The target was a monooxygenase from Actinomycetota.

Target sequence: MKLLQVNYGRALAKDDDEQAARLMQSAIKIAGVRGLLWKIWIYDDEERMAGGIYLFDSEENARNWGDEVLEKSLKLHPGISDITKRYSDIDGDLTRITRGPVAAAPE

Starting nanobody, numbered sequentially: EVQLVESGGGLVQPGGSLTLSCAASGFTFSKALMAWYRQAPGKKRELVAYILADGEPGYMKSVKGRFTISRDNAKNSVYLQMNSLRAEDTAVYYCAAVQRGVPEIYWGQGTLVTVSS

Modelled complex:
Amino acid sequence: MKLLQVNYGRALAKDDDEQAARLMQSAIKIAGVRGLLWKIWIYDDEERMAGGIYLFDSEENARNWGDEVLEKSLKLHPGISDITKRYSDIDGDLTRITRGPVAAAPE
Amino acid sequence: EVQLVESGGGLVQPGGSLTLSCAASGFTFSKALMAWYRQAPGKKRELVAYILADGEPGYMKSVKGRFTISRDNAKNSVYLQMNSLRAEDTAVYYCAAVQRGVPEIYWGQGTLVTVSS
């Protein structure tokens, strides 16, 4: 398993109508991403930040998404800046003790 | 082979109603996210509504309160009930399916809805 953390500046608020439409379409596309077990969508409108926490079944699938697709897609949207990515391993034993969501969501 | 076959389009007056249907085959329908998209003449295809595998629906602002998406897993079918139709709802409506781990969105051939007095 591989965790991908993404953060970026986002000038438009969550409730901007055109942005909300783009985000819904993105979520529909991301639901099919190869090897994606789940994504948590995060934002902070006060700090003008947004991002996601992705759990992938492998580093290869995580990097195929994060390096080849994600950054290019984000750069096409208005008001996006300062994209950062971090790929991390998960300590499975410690995470399970605290009930972290390291298993795939039920199909 | 994945197949999505839309039906129920037609000519309707403003304020009228239509129900669109989409029959699906070739994949595990009960686990798929299903959606309706539309494409008006000269415009890009846009999302209208979606329904999660567990039945939770979502709507674009332009149709919320007027359109209802539903699914019947026993019949491998998704529906779009369209009420209070407006001229701007005129479009070809497409059924779409998204499967977990399958990056390609599957599309139907479309059904034409014309709202005209």

All structures and effects described here were computed, with the binding interface judged from predictions rather than measurements.

## Variant 1: Positions 31 and 102

Together, p.Lys31Arg in CDR1 and p.Val102Ala in CDR3 were predicted to impair binding severely. Binder Lys31 had grazed target Glu107, while Val102 had shared a backbone hydrogen bond with target Gly32. The mutant could not be placed reliably, so contacts offered no explanation. The starting design remained the baseline.

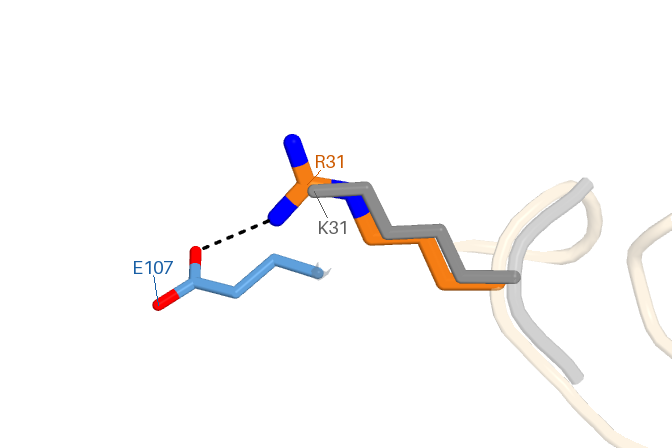
The p.Lys31Arg mutation near target Glu107, with the old side chain gray, the new one orange and the target blue. Each close-up shows one of several predicted models, with close polar atoms joined by dashes; the text follows the consensus of the predictions, so the two can differ.

## Variant 2: Positions 100 and 103

With p.Arg100Tyr and p.Pro103Gly in CDR3, the modelled interface improved. Binder Arg100 had reached target Ala105 and Glu107, whereas Tyr100 rested against target Ala31. Gly103 replaced a loosely touching proline and bonded to the backbone of target Gly32, plausibly because glycine offers flexibility and the amide hydrogen that proline lacks.

Binder Gly101 also gained backbone hydrogen bonds with target Ala31 and Gly35, although Val102 released target Gly32 and framework Tyr37 released target Gln25. Both mutations entered the baseline.

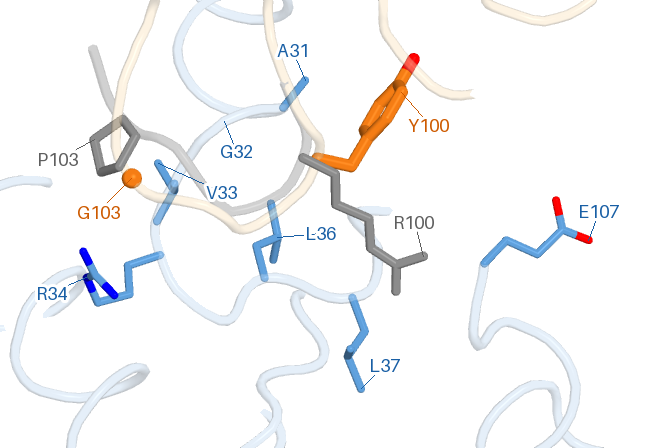
Mutations p.Arg100Tyr and p.Pro103Gly beside target Ala31, Gly32, Arg34 and Glu107.

## Variant 3: Positions 31 and 98

The pairing of p.Lys31Tyr with p.Val98Met came out far behind in the prediction. Binder Tyr31 found no lasting contact. In CDR3, Met98 kept valine's contact with target Ala31 and extended to Lys29 and Gly32, so broader contact did not guarantee a better fit.

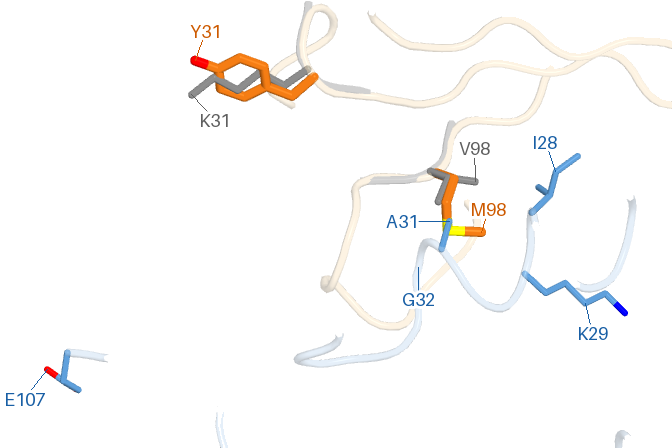
Mutations p.Val98Met and p.Lys31Tyr with target Lys29, Ala31, Gly32 and Glu107.

## Variant 4: Positions 59 and 100

Combining p.Tyr59Leu in CDR2 with p.Tyr100Phe was expected to reduce affinity. Binder position 59 lost its faint touch on target Met24, which framework Met60 now contacted. Phe100 lacked tyrosine's hydroxyl but still lay against target Ala31. These small shifts did not explain the decline.

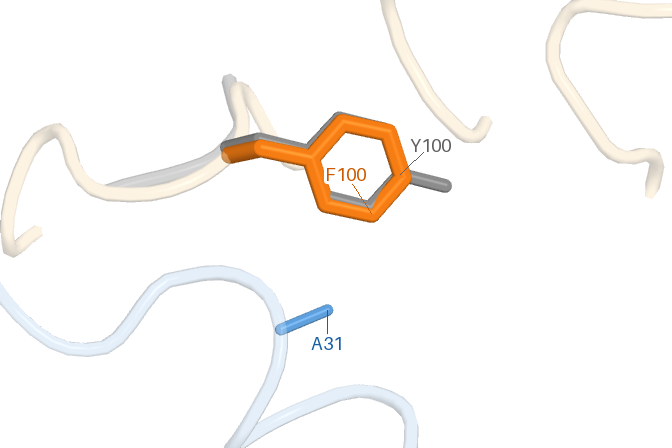
The p.Tyr100Phe mutation next to target Ala31.

## Variant 5: Positions 50 and 105

The mutations p.Tyr50Trp in CDR2 and p.Ile105Tyr in CDR3 were predicted to improve binding. Binder Trp50 covered the same hydrophobic target residues as tyrosine, Met24 and Ile28. Ile105 had simply leaned on target Lys29. Tyr105 kept that contact, added target Gly32 and hydrogen-bonded to the target backbone at Lys29 and Val33.

A ring tipped with a hydroxyl can both pack and bond, which probably suited this exposed backbone. The pair was carried forward as the new baseline.

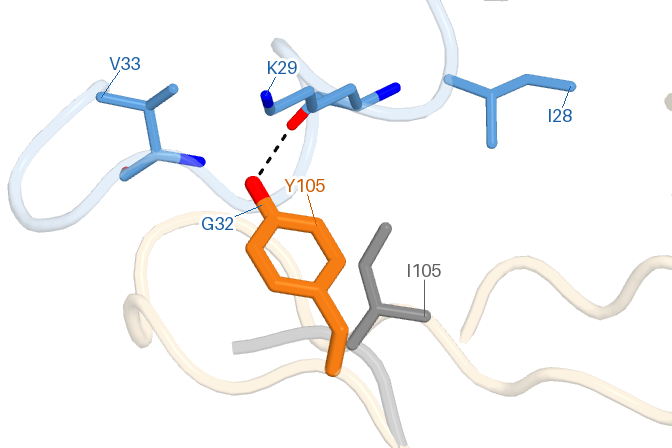
The p.Ile105Tyr mutation among target Ile28, Lys29, Gly32 and Val33.

## Variant 6: Positions 31 and 50

Introducing p.Lys31Leu with the reversion p.Trp50Tyr left predicted binding about the same. Binder Leu31 lost lysine's glancing contact with target Glu107, while Tyr50 still covered target Met24 and Ile28. Either ring seemed adequate, hinting, without a clean test, that Tyr105 mattered more in the previous variant. The baseline was retained.

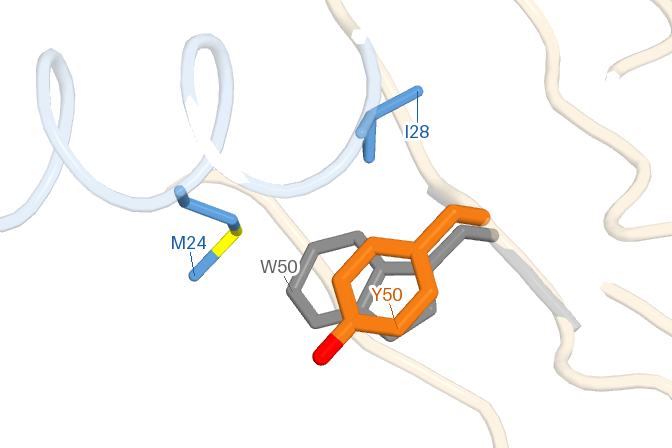
The p.Trp50Tyr mutation against target Met24 and Ile28.

## Variant 7: Positions 101 and 103

The modelled interface deteriorated sharply with p.Gly101Asn and p.Gly103Ala. Binder Asn101 pressed against target Gly35 and Leu36, keeping the backbone bond to Gly35 but losing that to Ala31. Ala103 stayed bonded to target Gly32 and added contact with Arg34. Glycine permits backbone angles that other residues resist, so these side chains may have strained the loop.

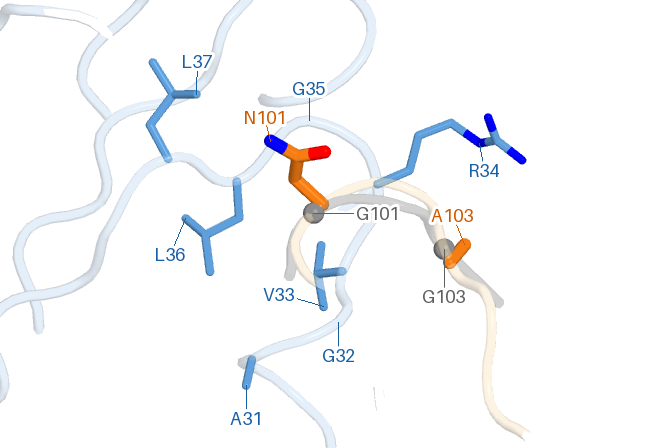
Mutations p.Gly101Asn and p.Gly103Ala along the target stretch from Ala31 to Leu37.

## Variant 8: Positions 99 and 101

For p.Gln99Lys and p.Gly101Val, both in CDR3, the predicted effect was strongly negative. Binder Gln99 had only brushed the target, whereas Gly101 had bonded to its backbone. Branched valine may have been awkward there, but no dependable binding arrangement emerged to support that idea.

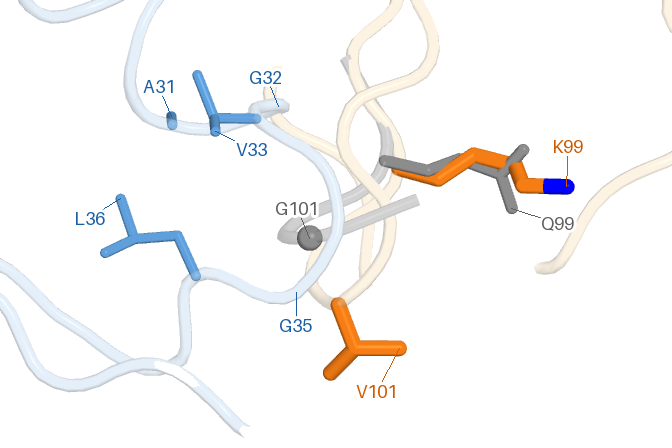
Mutations p.Gly101Val and p.Gln99Lys, overlaid on the baseline's pose, near target Ala31, Gly32 and Gly35.

## Variant 9: Positions 103 and 105

Together, p.Gly103Gln and p.Tyr105Ile were expected to reduce affinity greatly. Binder Gln103 traded the backbone bond with target Gly32 for packing against Arg34. Ile105 still met target Lys29 but lacked tyrosine's hydrogen bonds. The unchanged Gly101 lost its backbone bonds too, suggesting that the loop's contacts depended on one another.

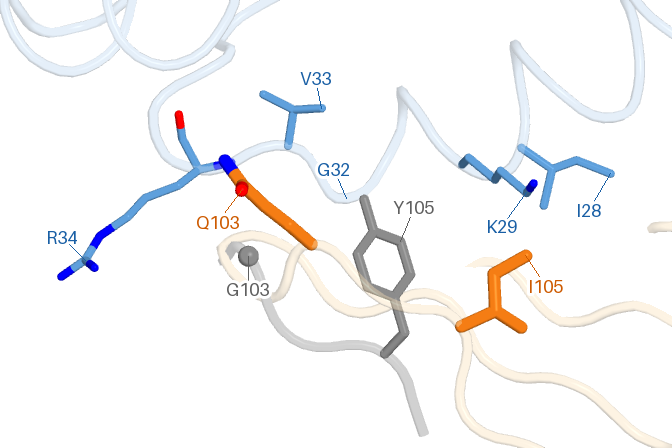
Mutations p.Tyr105Ile and p.Gly103Gln with target Lys29, Gly32, Val33 and Arg34.

## Variant 10: Positions 50 and 105

A variant carrying p.Trp50Val and p.Tyr105Arg came out behind in the prediction. The binder's smaller Val50 reached target Ile28 but no longer Met24. Arg105 gave up tyrosine's packing and hydrogen bonds and merely skimmed target Ile28, perhaps because its positive charge was unwelcome near target Lys29.

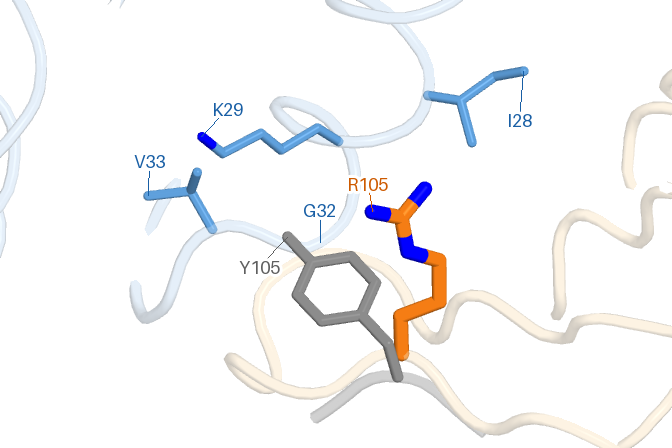
The p.Tyr105Arg mutation near target Ile28, Lys29, Gly32 and Val33.

## Variant 11: Positions 100 and 105

The mutations p.Tyr100Arg and p.Tyr105Leu were predicted to impair binding substantially. Binder Arg100 exchanged packing against target Ala31 for scattered light touches, and Leu105 retained only packing against target Lys29. Gly101 lost its backbone bonds, and Val102 lost a bond it made to target Arg34 in the baseline. The tyrosines may have helped seat the loop between them.

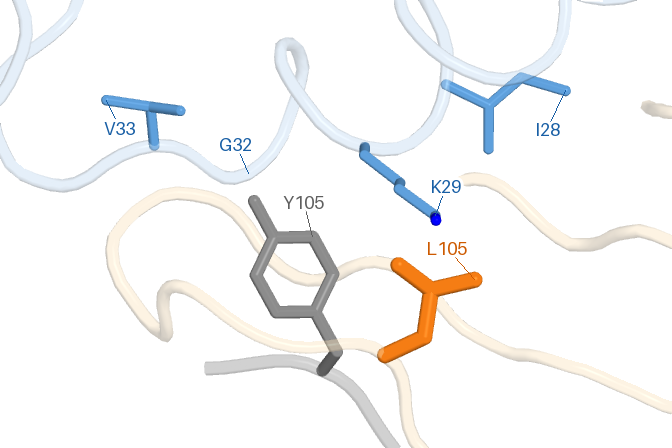
The p.Tyr105Leu mutation beside target Ile28, Lys29, Gly32 and Val33.

## Variant 12: Positions 50 and 103

With p.Trp50Tyr and p.Gly103Pro, the modelled interface deteriorated badly. Binder Tyr50 preserved contact with target Met24 and Ile28. Pro103 lost the backbone bond to target Gly32, which bonded to binder Val102 instead. Since Tyr50 had been tolerated earlier, the likelier cause was proline, with its rigid ring and missing amide hydrogen.

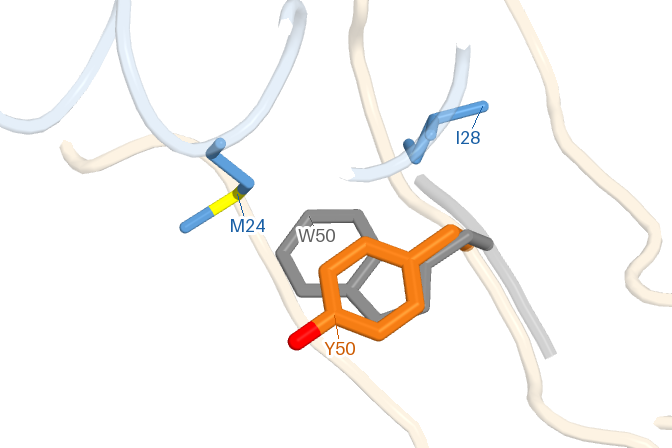
The p.Trp50Tyr mutation alongside target Met24 and Ile28.

## Variant 13: Positions 98 and 102

The predicted effect of p.Val98Tyr with p.Val102Leu was strongly negative. Binder Leu102 maintained the backbone hydrogen bond to target Arg34, but Tyr98 lay against target Ile28 and Lys29 instead of Ala31. As with methionine, a larger residue at 98 may have fitted poorly, although neither was tested alone.

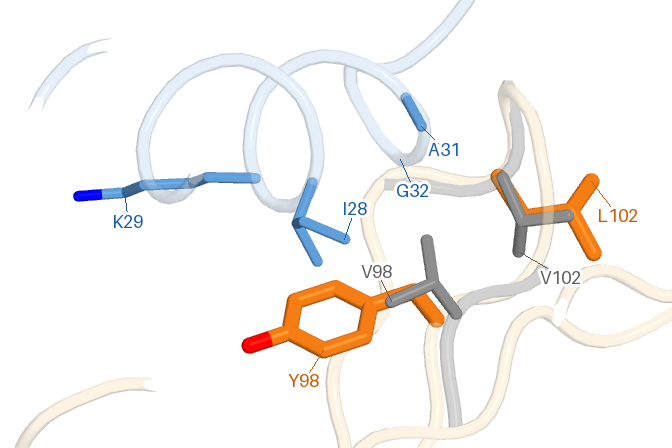
Mutations p.Val102Leu and p.Val98Tyr with target Ile28, Lys29, Ala31 and Gly32.

## Variant 14: Positions 31 and 101

Pairing p.Lys31His with p.Gly101Leu was expected to reduce affinity. Binder His31 met target Glu107 more fully than lysine had, and Leu101 settled against target Gly35 and Leu37. However, the backbone bond to target Ala31 disappeared, and the added packing apparently could not compensate.

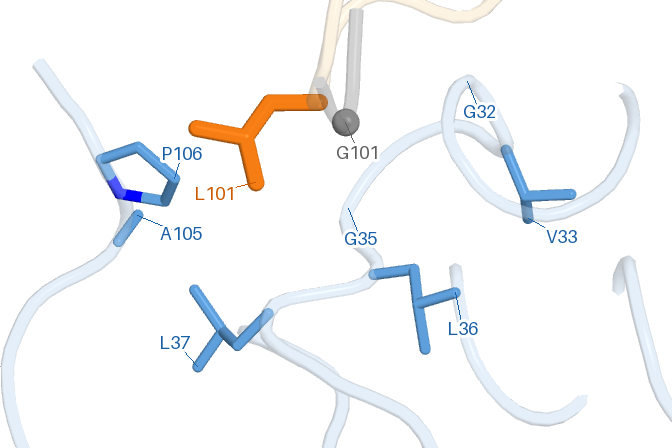
The p.Gly101Leu mutation near target Gly35, Leu36 and Leu37.

## Variant 15: Positions 100 and 104

The CDR3 mutations p.Tyr100Ile and p.Glu104Trp fell behind the baseline in the prediction. Binder Ile100 only grazed target Ala31, where the flat ring had rested. Uncharged Trp104 could not reproduce glutamate's salt bridge with target Arg34. Neighbouring Val102 and Tyr105 also lost contacts, suggesting a wider disturbance of the binder's loop.

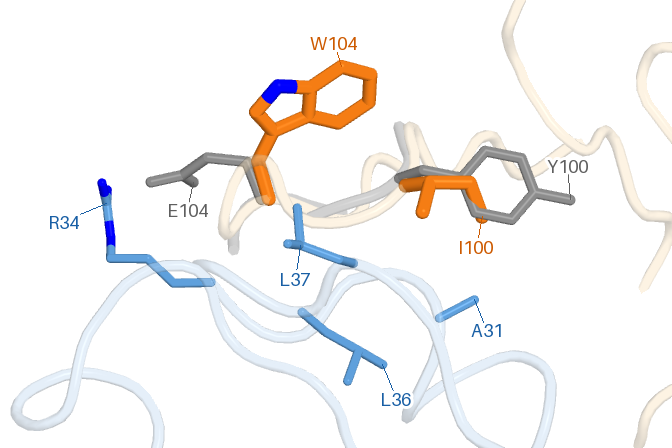
Mutations p.Tyr100Ile and p.Glu104Trp with target Ala31, Arg34, Leu36 and Leu37.

## Variant 16: Positions 101 and 105

Introducing p.Gly101Ala and p.Tyr105Leu was predicted to impair binding. The binder's small Ala101 preserved the backbone bonds to target Ala31 and Gly35. Leu105 lost tyrosine's hydrogen bonds and scarcely reached target Lys29, making it the more plausible cause, though a cost from alanine could not be excluded.

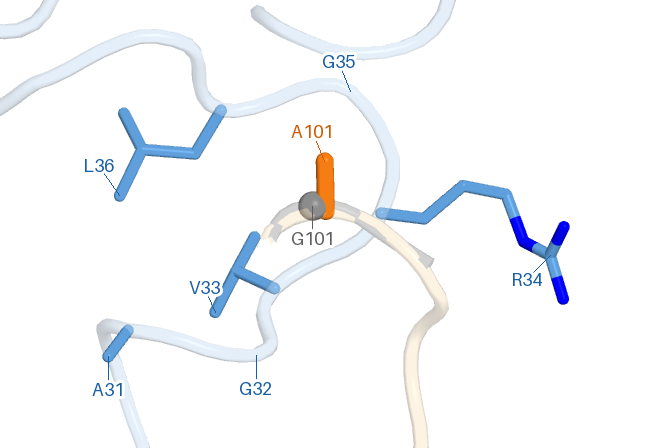
The p.Gly101Ala mutation beside the target stretch from Ala31 to Leu36.

## Variant 17: Positions 101 and 102

After p.Gly101Leu and p.Val102Trp, the modelled interface deteriorated steeply. Binder Leu101 again gained packing against target Gly35 and Leu37 while losing the bond to Ala31. Trp102 lost valine's backbone bond to target Arg34 and made only faint contact. Adjacent bulky residues may have been hard for the loop to accommodate.

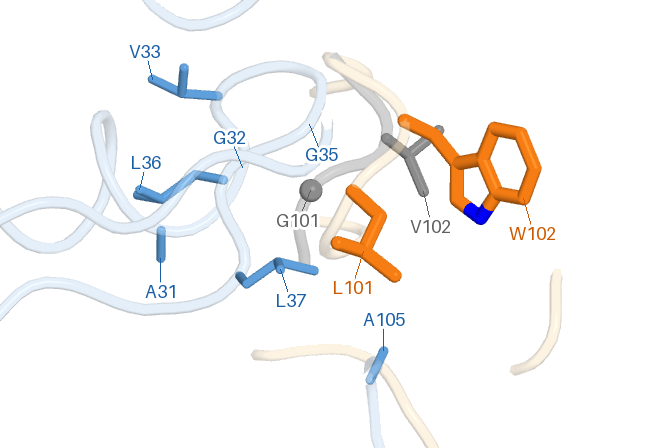
Mutations p.Gly101Leu and p.Val102Trp near target Ala31, Gly32, Gly35 and Leu37.

## Variant 18: Positions 102 and 104

The combination of p.Val102Tyr and p.Glu104Asp came out roughly level in the prediction. Binder Tyr102 lost the backbone bond to target Arg34, and the shorter Asp104 lost the salt bridge to it. Those interactions therefore appeared dispensable here. Neither mutation was adopted.

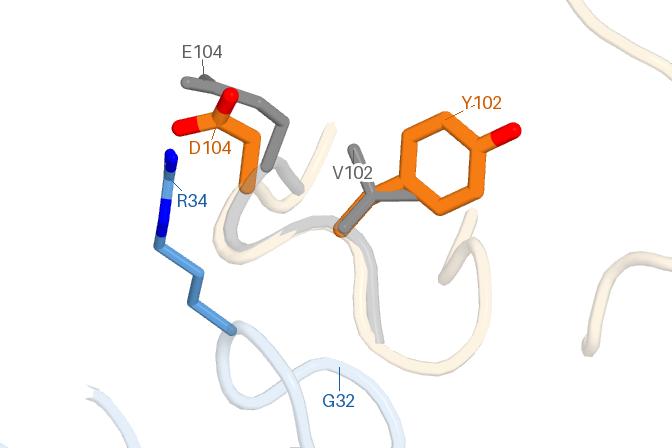
Mutations p.Val102Tyr and p.Glu104Asp beside target Gly32 and Arg34.

## The resulting design

The best design was variant 5, carrying p.Tyr50Trp, p.Arg100Tyr, p.Pro103Gly and p.Ile105Tyr. It was predicted to bind far better than the starting nanobody, and its interface was modelled with confidence.

Final sequence: EVQLVESGGGLVQPGGSLTLSCAASGFTFSKALMAWYRQAPGKKRELVAWILADGEPGYMKSVKGRFTISRDNAKNSVYLQMNSLRAEDTAVYYCAAVQYGVGEYYWGQGTLVTVSS

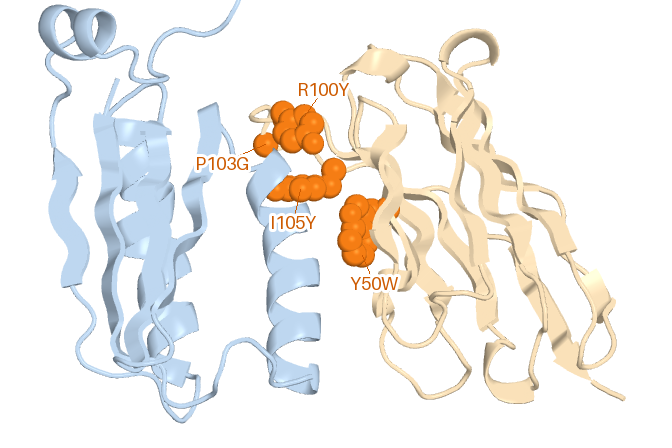
The whole final complex, with the target pale blue, the binder pale orange and the side chains that differ from the start as orange spheres.

## What this target wants from a binder

The predictions favored hydrophobic cover for the target helix bearing Ala21, Met24 and Ile28. Binder Leu33, Leu47 and Met60 supplied it alongside an aromatic residue at 50, where tryptophan and tyrosine seemed comparable. Framework Lys61 added a salt bridge to target Asp17. Of these binder positions, only 50 was varied.

They also favored a CDR3 that hydrogen-bonded to the target backbone from Lys29 to Gly35, where helix gives way to loop. On the binder, that meant compact valine at 98, tyrosine at 100, glycines at 101 and 103 for a close backbone approach, and tyrosine at 105 to combine packing with hydrogen bonding. Contacts from 102 and 104 to target Arg34 looked more negotiable, and no variant altering binder position 31 came out ahead.

Because mutations came in pairs, these individual preferences remain inferences. With that caveat, the predictions argued against enlarging binder residue 98, replacing Tyr100 or Tyr105, or adding side chains at 101 and 103, even where doing so created new packing.